Mutational Analysis of a Minibinder Against a DUF371 Domain-Containing Protein

The target is a DUF371 domain-containing protein.

Target sequence: MIILDEIEFEGCEKIKATHRTTIEVTKENYITERGDCIIGINSNKSVVDLNKTTKEFLKSGNEIIIEIRVENISDKIIAIGSPNLLLTNQKSIVIRKSDFIDDRTMAIKSNKAAIDVDRKIVEILKNKARGKLILWKR

Starting binder: MTAREREIERLKRELDRMDDFMNELIYIERQLPPGSPRYRMITARLEEETAAYFRVLARLKALQ

Folding the sequences together gives this model.
């Protein structure tokens, strides 16, 4: 397995991670009352900032493994890219269970949404720990 | 597949579509000045979609 990209972000006490169909990491420094898909803020990257090689891989429609890593714990998400991905949003990265695509969408047909993320990871993030998304190809 | 099983799958897909739509509206909402006319319109639409979502969810639960 080969690392394609890494995204760094921070936890926040307002993280809920309860959304049924999406996961989001954002460059913004806040979470609103409705922000139940957000697992990370103050990200160093949005979808526009992904490496050129990563963008090409995602747009080829291949399987991607997305690892959420916080301290010594990780959770793995399996999803796919699509030729229809835009990868133009300057604030956020979204992973979706469905095949819906907007300009934040990095991956679709995910096996996990925010509600499916390991609750131990969510609790550590709520205590303002730092986390990473690590993007792998087989 | 039975008619009941088809209806269950249809309702699950509808809930997923509604979640995606609400997720998009929530993103639009947070880009807008709080309290602005457009912000209020999006908030009102989100309230409507939330109510519709729970009606669909209740129908799904009744079949399961």
């Amino acid at each position: 397995m080969i690392i394609l990209d890494e995204i760094e972000f921070e936890g926040c006490e307002k993280i809920k991670a309860t959304h049924r169909t999406t996961i989001e990491v954002t460059k913004e420094n806040y979470i609103t009352e409705r922000g139940d898909c957000i697992i990370g803020i103050n990200s160093n990257k949005s979808v526009v900032d992904l490496n050129k090689t990563t963008k090409e891989f995602l747009k080829s429609g291949n399987e991607i493994i997305i690892e959420i890593r916080v301290e010594n714990i990780s959770d793995k998400i399996i999803a796919i890219g699509s030729p229809n991905l835009l990868l133009t949003n300057q604030k956020s990265i979204v992973i979706r269970k469905s095949d819906f695509i907007d300009d934040r969408t990095m991956a679709i047909k995910s096996n996990k949404a925010a509600i499916d993320v390991d609750r131990k990871i969510v609790e550590i993030l709520k205590n303002k720990a730092r986390g990473k998304l690590i993007l792998w190809k087989r | 597949m039975t008619a009941r099983e088809r209806e269950i799958e249809r309702l699950k897909r509808e809930l997923d579509r509604m979640d995606d739509f609400m997720n998009e509206l929530i993103y639009i909402e947070r880009q807008l000045p709080p309290g602005s006319p457009r912000y209020r319109m999006i908030t009102a639409r989100l309230e409507e979609e939330t109510a519709a979502y729970f009606r669909v969810l209740a129908r799904l639960k009744a079949l399961q």

All structures and effects on binding described here are computed predictions, and none has been tested by experiment.

1. The first mutant carries D20G and L57E. In binder helix 1, Asp20 forms a salt bridge with target Arg96, hydrogen-bonds to Ser98 and rests against Phe100; Leu57, in helix 2, has no stable contact. The mutant is superior to the start by the score and becomes the baseline. Gly20 only grazes the target and Glu57 stays unengaged, while binder Asp19 and Asn23 gain hydrogen bonds to target Thr21 and Arg104. Salt bridges to target Arg20 also disappear, so the contacts do not readily explain the gain.

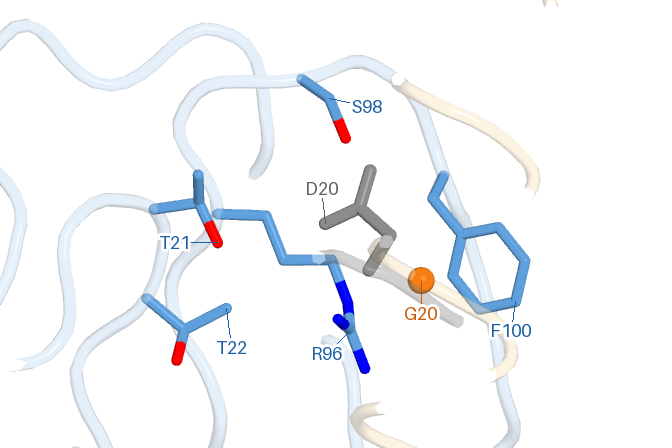
D20G, with the old side chain in gray, the new residue in orange, and target Thr21, Thr22, Arg96, Ser98 and Phe100 in blue. In every panel, a dashed line is a polar contact in that particular model; the description keeps to bonds found in a majority of the models.

2. F21L and R30L both fall in helix 1. Phe21 brushes target Phe100, while Arg30 forms salt bridges with target Glu24 and Glu28 and hydrogen bonds with Tyr30 and Ser92. By the score the mutant is far inferior, and it cannot be placed reliably on the target. Leucine is probably a poor partner for the two carboxylates.

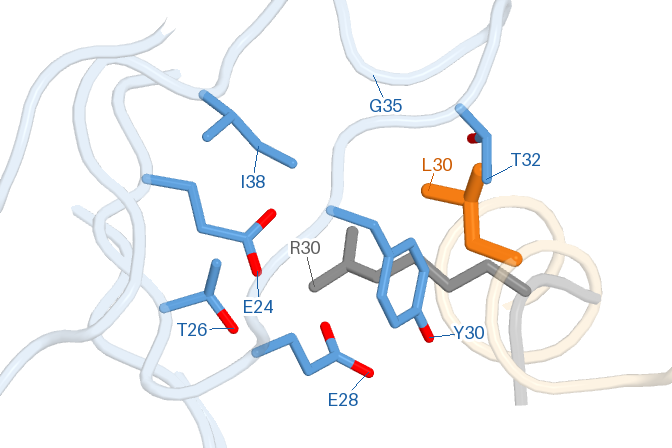
R30L overlaid on the baseline pose, near target Glu24, Glu28 and Tyr30.

3. Y27N and Q31N shorten two helix 1 side chains. Tyr27 hydrogen-bonds to target Asn89 and lies against Arg104; Gln31 hydrogen-bonds to target Glu28 and Lys91. The result is far inferior, with no dependable binding geometry. Asparagine may lack both the reach and the flat packing surface of tyrosine.

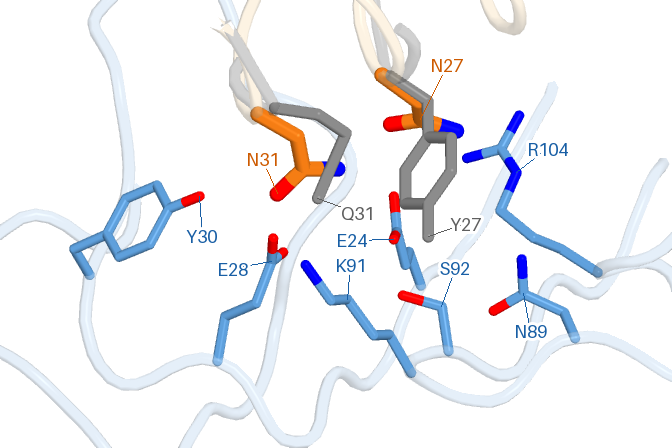
Y27N and Q31N overlaid on the baseline pose, with target Glu28, Asn89, Lys91 and Arg104.

4. R17Q and E29D alter helix 1 residues that respectively graze target Phe100 and pair with target Arg34. This mutant scores as far inferior, and its placement is uncertain. Aspartate keeps the charge but may be too short for the salt bridge, although neither mutation is tested alone.

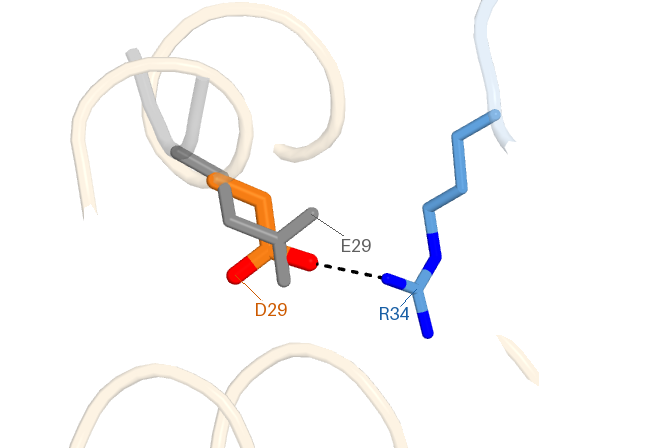
E29D beside target Arg34.

5. N23D accompanies Q31N. Asn23, in helix 1, hydrogen-bonds to target Arg96 and Arg104, and Gln31 to target Glu28 and Lys91. The pair is inferior by the score. Asp23 forms salt bridges with both arginines but lies near target Asp102, and Asn31 keeps only the Lys91 bond. Repulsion, shorter reach or both may outweigh the new ion pairs.

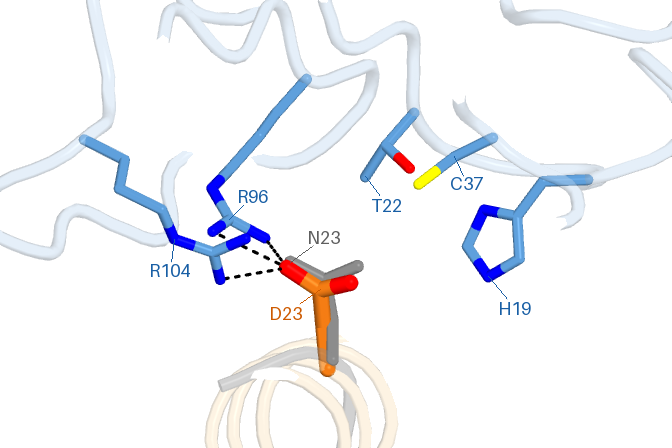
N23D among target Thr22, Arg96 and Arg104.

6. R17E reverses a charge at the edge of target Phe100, and L46G removes a helix 2 side chain lying against target Arg34. The mutant is far inferior and has no well-defined pose. Glycine may cost both packing and helix stability.

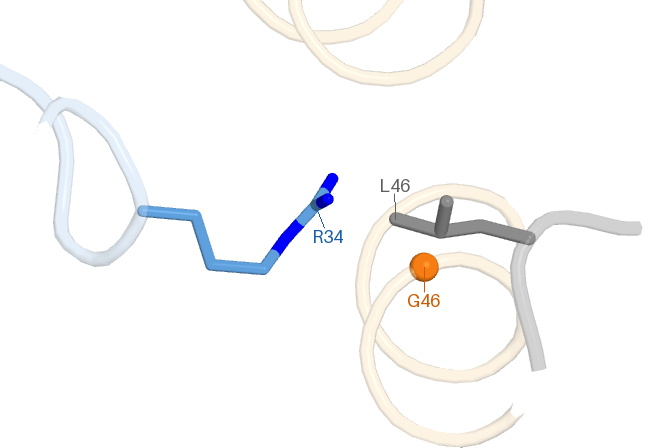
L46G beside target Arg34.

7. D19F and E24N replace two helix 1 acids. Asp19 touches and hydrogen-bonds to target Thr21, while binder Glu24 sits near the like-charged target Asp102. The score rates this mutant far inferior, with its docking unresolved. Any relief of repulsion is plausibly outweighed by a bulky ring that cannot replace the hydrogen bond.

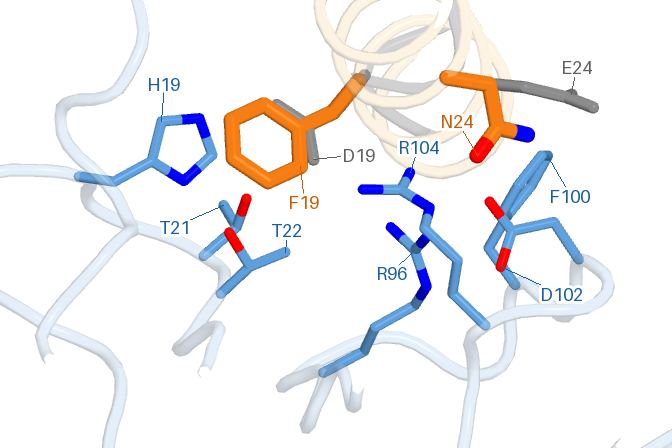
D19F and E24N overlaid on the baseline pose, with target Thr21, Phe100 and Asp102.

8. D19L and Q31N change the binder's hydrogen-bonding partners for target Thr21 and for target Glu28 and Lys91. The outcome is far inferior, without a trustworthy pose. Both hydrophobic replacements of Asp19 thus fare poorly, suggesting a need for polarity there, though each comes with a second mutation.

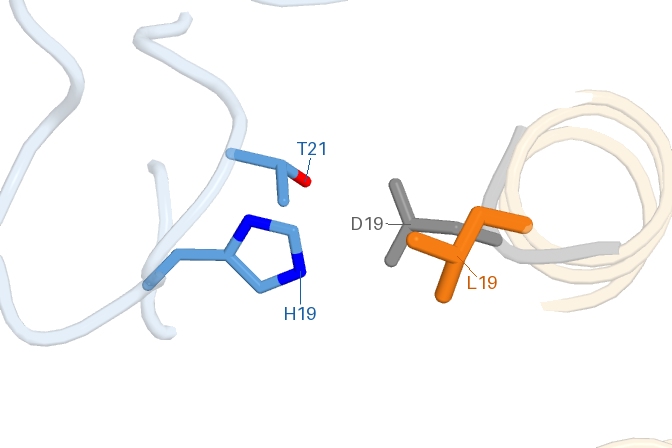
D19L overlaid on the baseline pose, near target His19 and Thr21.

9. E24S removes the binder's acid near target Asp102, and T50E changes a helix 2 threonine with no persistent contact. Superior by the score, this mutant becomes the baseline. Ser24 hydrogen-bonds to target Asp102 and fits against it and Phe100, while Glu50 forms a salt bridge with target Arg34. Binder Phe21 also settles onto Phe100, although Arg30 loses its bond to target Ser92. Replacing repulsion with a hydrogen bond and adding an ion pair could each contribute.

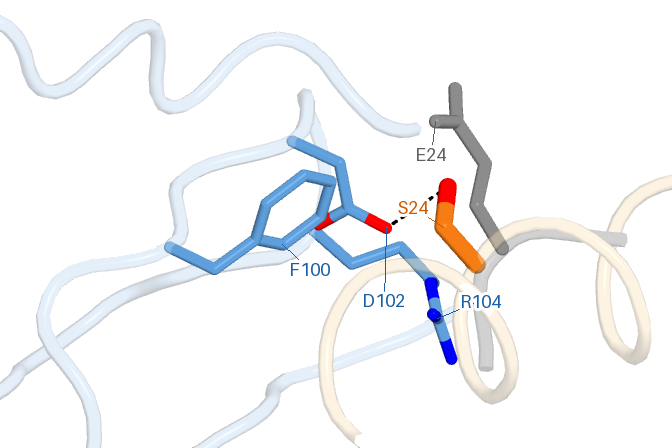
E24S with target Phe100, Asp102 and Arg104.

10. R30A and Q31E affect the arginine paired with target Glu24 and Glu28 and the glutamine bonded to target Glu28 and Lys91. The mutant proves far inferior, and no reliable complex emerges. Removing a positive charge and adding a negative one probably mismatches this acidic patch.

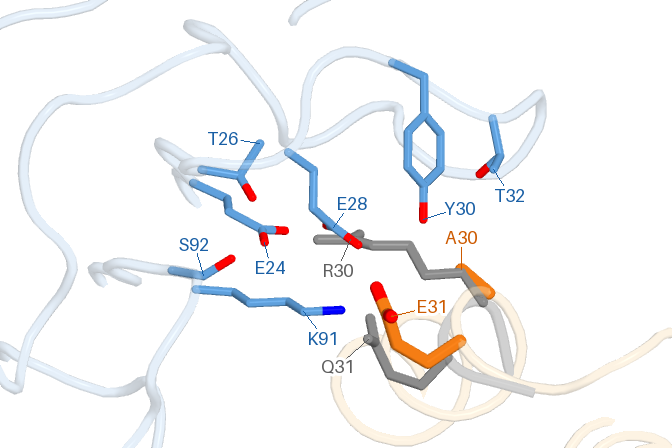
R30A and Q31E overlaid on the baseline pose, with target Glu24, Glu28 and Lys91.

11. N23W is combined with S24E. Asn23 touches target Thr22 and bonds to Arg96 and Arg104; Ser24 engages target Phe100 and Asp102. By the score the combination is far inferior, with an uncertain pose. Tryptophan may crowd a polar site, while glutamate presumably restores the repulsion with Asp102.

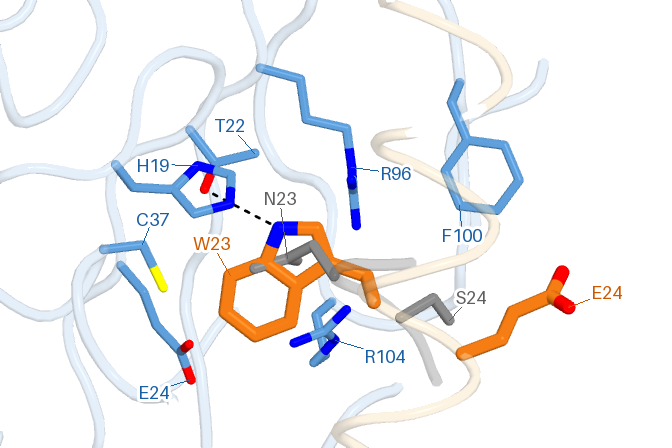
N23W and S24E among target Thr22, Arg96, Phe100 and Arg104.

12. R17I and Y27R replace an arginine now paired with target Asp99 and the tyrosine contacting target Asn89 and Arg104. This mutant is far inferior and cannot be positioned with confidence. A positive charge beside Arg104 is a likely liability.

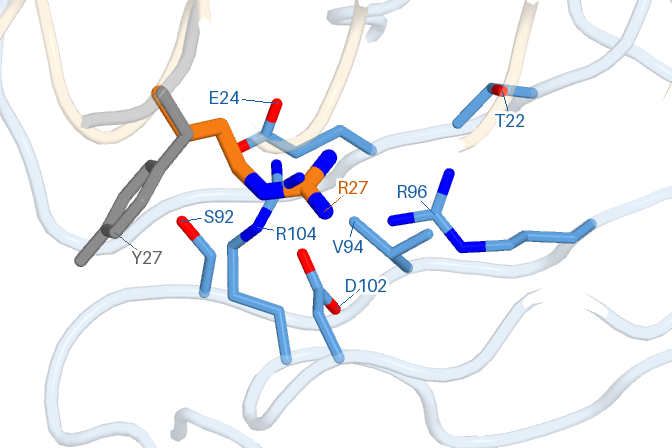
Y27R overlaid on the baseline pose, near target Glu24, Arg96, Asp102 and Arg104.

13. I26L changes a helix 1 residue resting on target Arg34, and R30H changes the partner of target Glu24 and Glu28. The score marks the mutant as far inferior, and its binding mode is unresolved. Histidine, shorter and mostly neutral, probably cannot sustain the salt bridges.

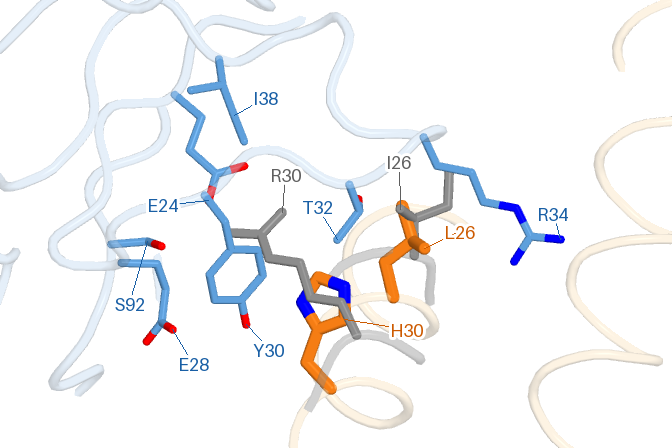
R30H and I26L with target Glu24, Glu28 and Arg34.

14. R17Y is paired with I26L, changing the binder's contacts with target Asp99 and Arg34, respectively. The mutant is superior by the score and is carried forward as the baseline. Tyr17 lies against target Asp99 and Phe100, and Leu26 still meets Arg34, although binder Glu29 and Leu46 lose contact with it. Binder Arg30 gains contact with target Thr32. Aromatic packing may underlie the gain, and the tolerance of Leu26 here points to R30H as the problem in mutant 13.

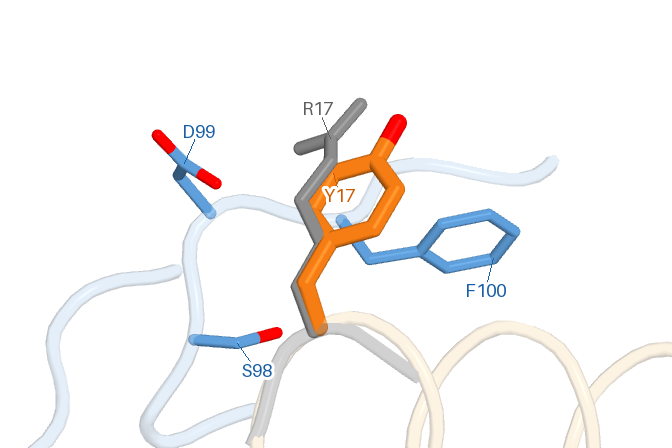
R17Y beside target Ser98, Asp99 and Phe100.

15. Y27H and R30N shorten the tyrosine at target Asn89 and Arg104 and the arginine at target Glu24, Glu28 and Thr32. The result is inferior by the score. His27 still rests on Arg104 and Asn30 on Thr32, but the Asn89 hydrogen bond and the salt bridges vanish, as does binder Gln31's bond to Glu28. Packing alone seems an incomplete substitute for these polar interactions.

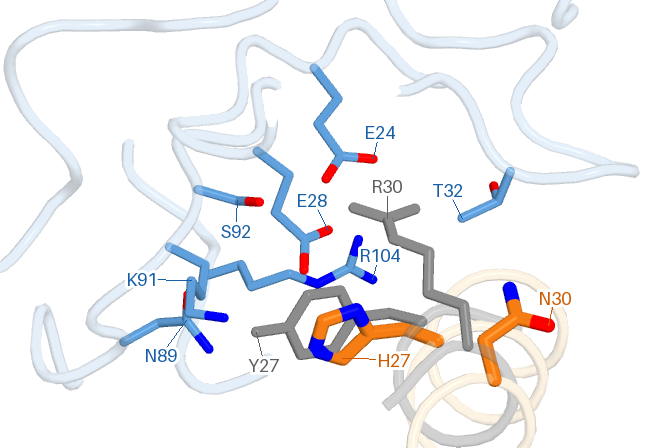
R30N and Y27H with target Glu24, Glu28, Thr32, Asn89 and Arg104.

16. D16H and L26D alter helix 1 residues lying against target Thr21 and Arg34, respectively. The mutant scores as far inferior. Yet His16 hydrogen-bonds to target Asp99, Asp26 forms salt bridges with target Arg34 and Arg104, and binder Glu29 regains Arg34, while Gln31 loses target Glu28. These contacts do not explain so large a decline; the cost of stripping water from Asp26 is one possibility.

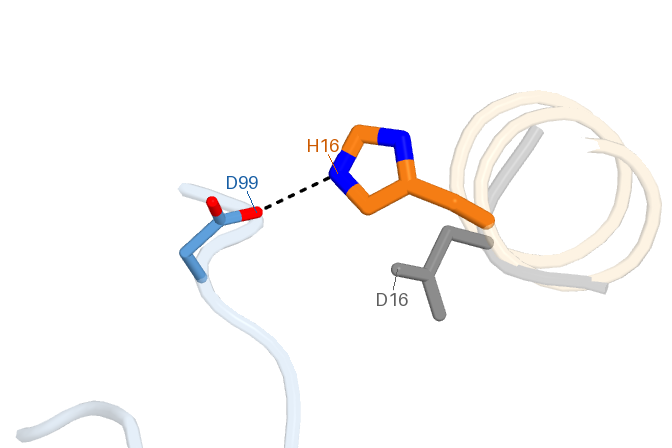
D16H near target Asp99, with the baseline binder overlaid on the mutant pose.

17. F21Y adds a hydroxyl to the ring against target Phe100, and Y27I replaces the tyrosine at target Asn89 and Arg104. Far inferior by the score, the mutant yields no dependable pose. Isoleucine has neither ring nor hydroxyl, and the milder decline with histidine hints that a ring matters at position 27.

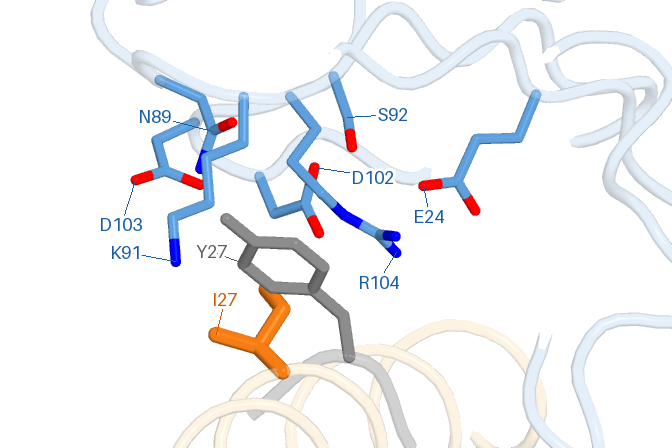
Y27I with target Asn89, Lys91 and Arg104.

18. G20D and E50T restore two starting residues. The Gly20 backbone hydrogen-bonds to target Arg96, and Glu50 pairs with target Arg34. The mutant is about equivalent by the score, so the baseline stands. Asp20 adds a salt bridge to Arg96 and hydrogen bonds to target Thr21, Thr22 and Ser98, whereas Thr50 disengages and binder Asp19 loses its Thr21 bond. The effects may cancel, or both may be small.

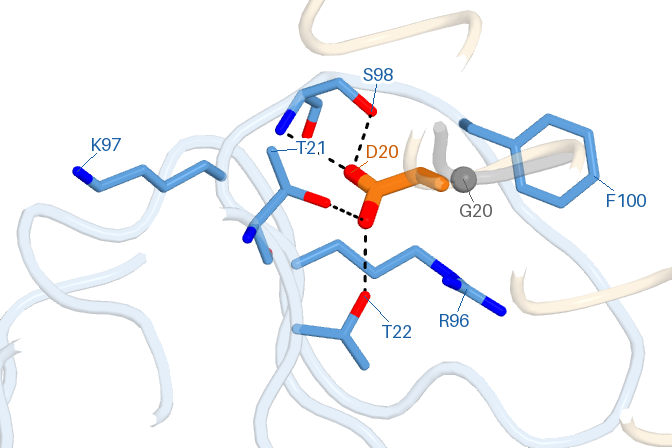
G20D among target Thr21, Thr22, Arg96, Ser98 and Phe100.

The best design overall is mutant 14, which carries R17Y, D20G, E24S, I26L, T50E and L57E. It is far superior to the start by the score, and its interface is predicted with confidence.

Final binder: MTAREREIERLKRELDYMDGFMNSLLYIERQLPPGSPRYRMITARLEEEEAAYFRVEARLKALQ

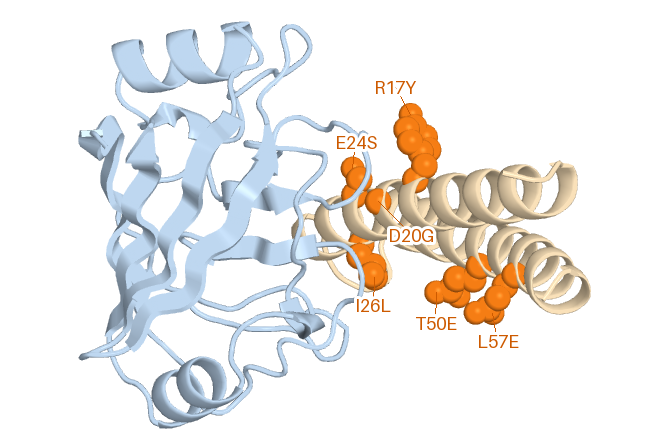
The final complex, with the target in pale blue, the binder in pale orange and side chains that differ from the start as orange spheres.

The predictions favor an interface carried by binder helix 1, although paired mutations make each position's role an inference. Its core is a neutral amide at 23 for target Arg96 and Arg104, tyrosine at 27 for target Asn89 and Arg104, arginine at 30 for target Glu24 and Glu28, and glutamine at 31 for target Glu28 and Lys91. Around this core they favor aspartate at 19 for target Thr21, aromatic rings at 17 and 21 against target Phe100, and a small hydrogen-bond donor at 24 for target Asp102. Target Arg34 is met by an aliphatic residue at 26 and a glutamate at 50 in helix 2, where the unmutated Tyr53 also bonds to target Arg20. Position 20 appears to accept glycine or aspartate. Predicted binding is poorer in designs with acids at 23, 24, 26 or 31, large hydrophobic residues at 19 or 23, glycine at 46, or any tested replacement of binder Tyr27 or Arg30.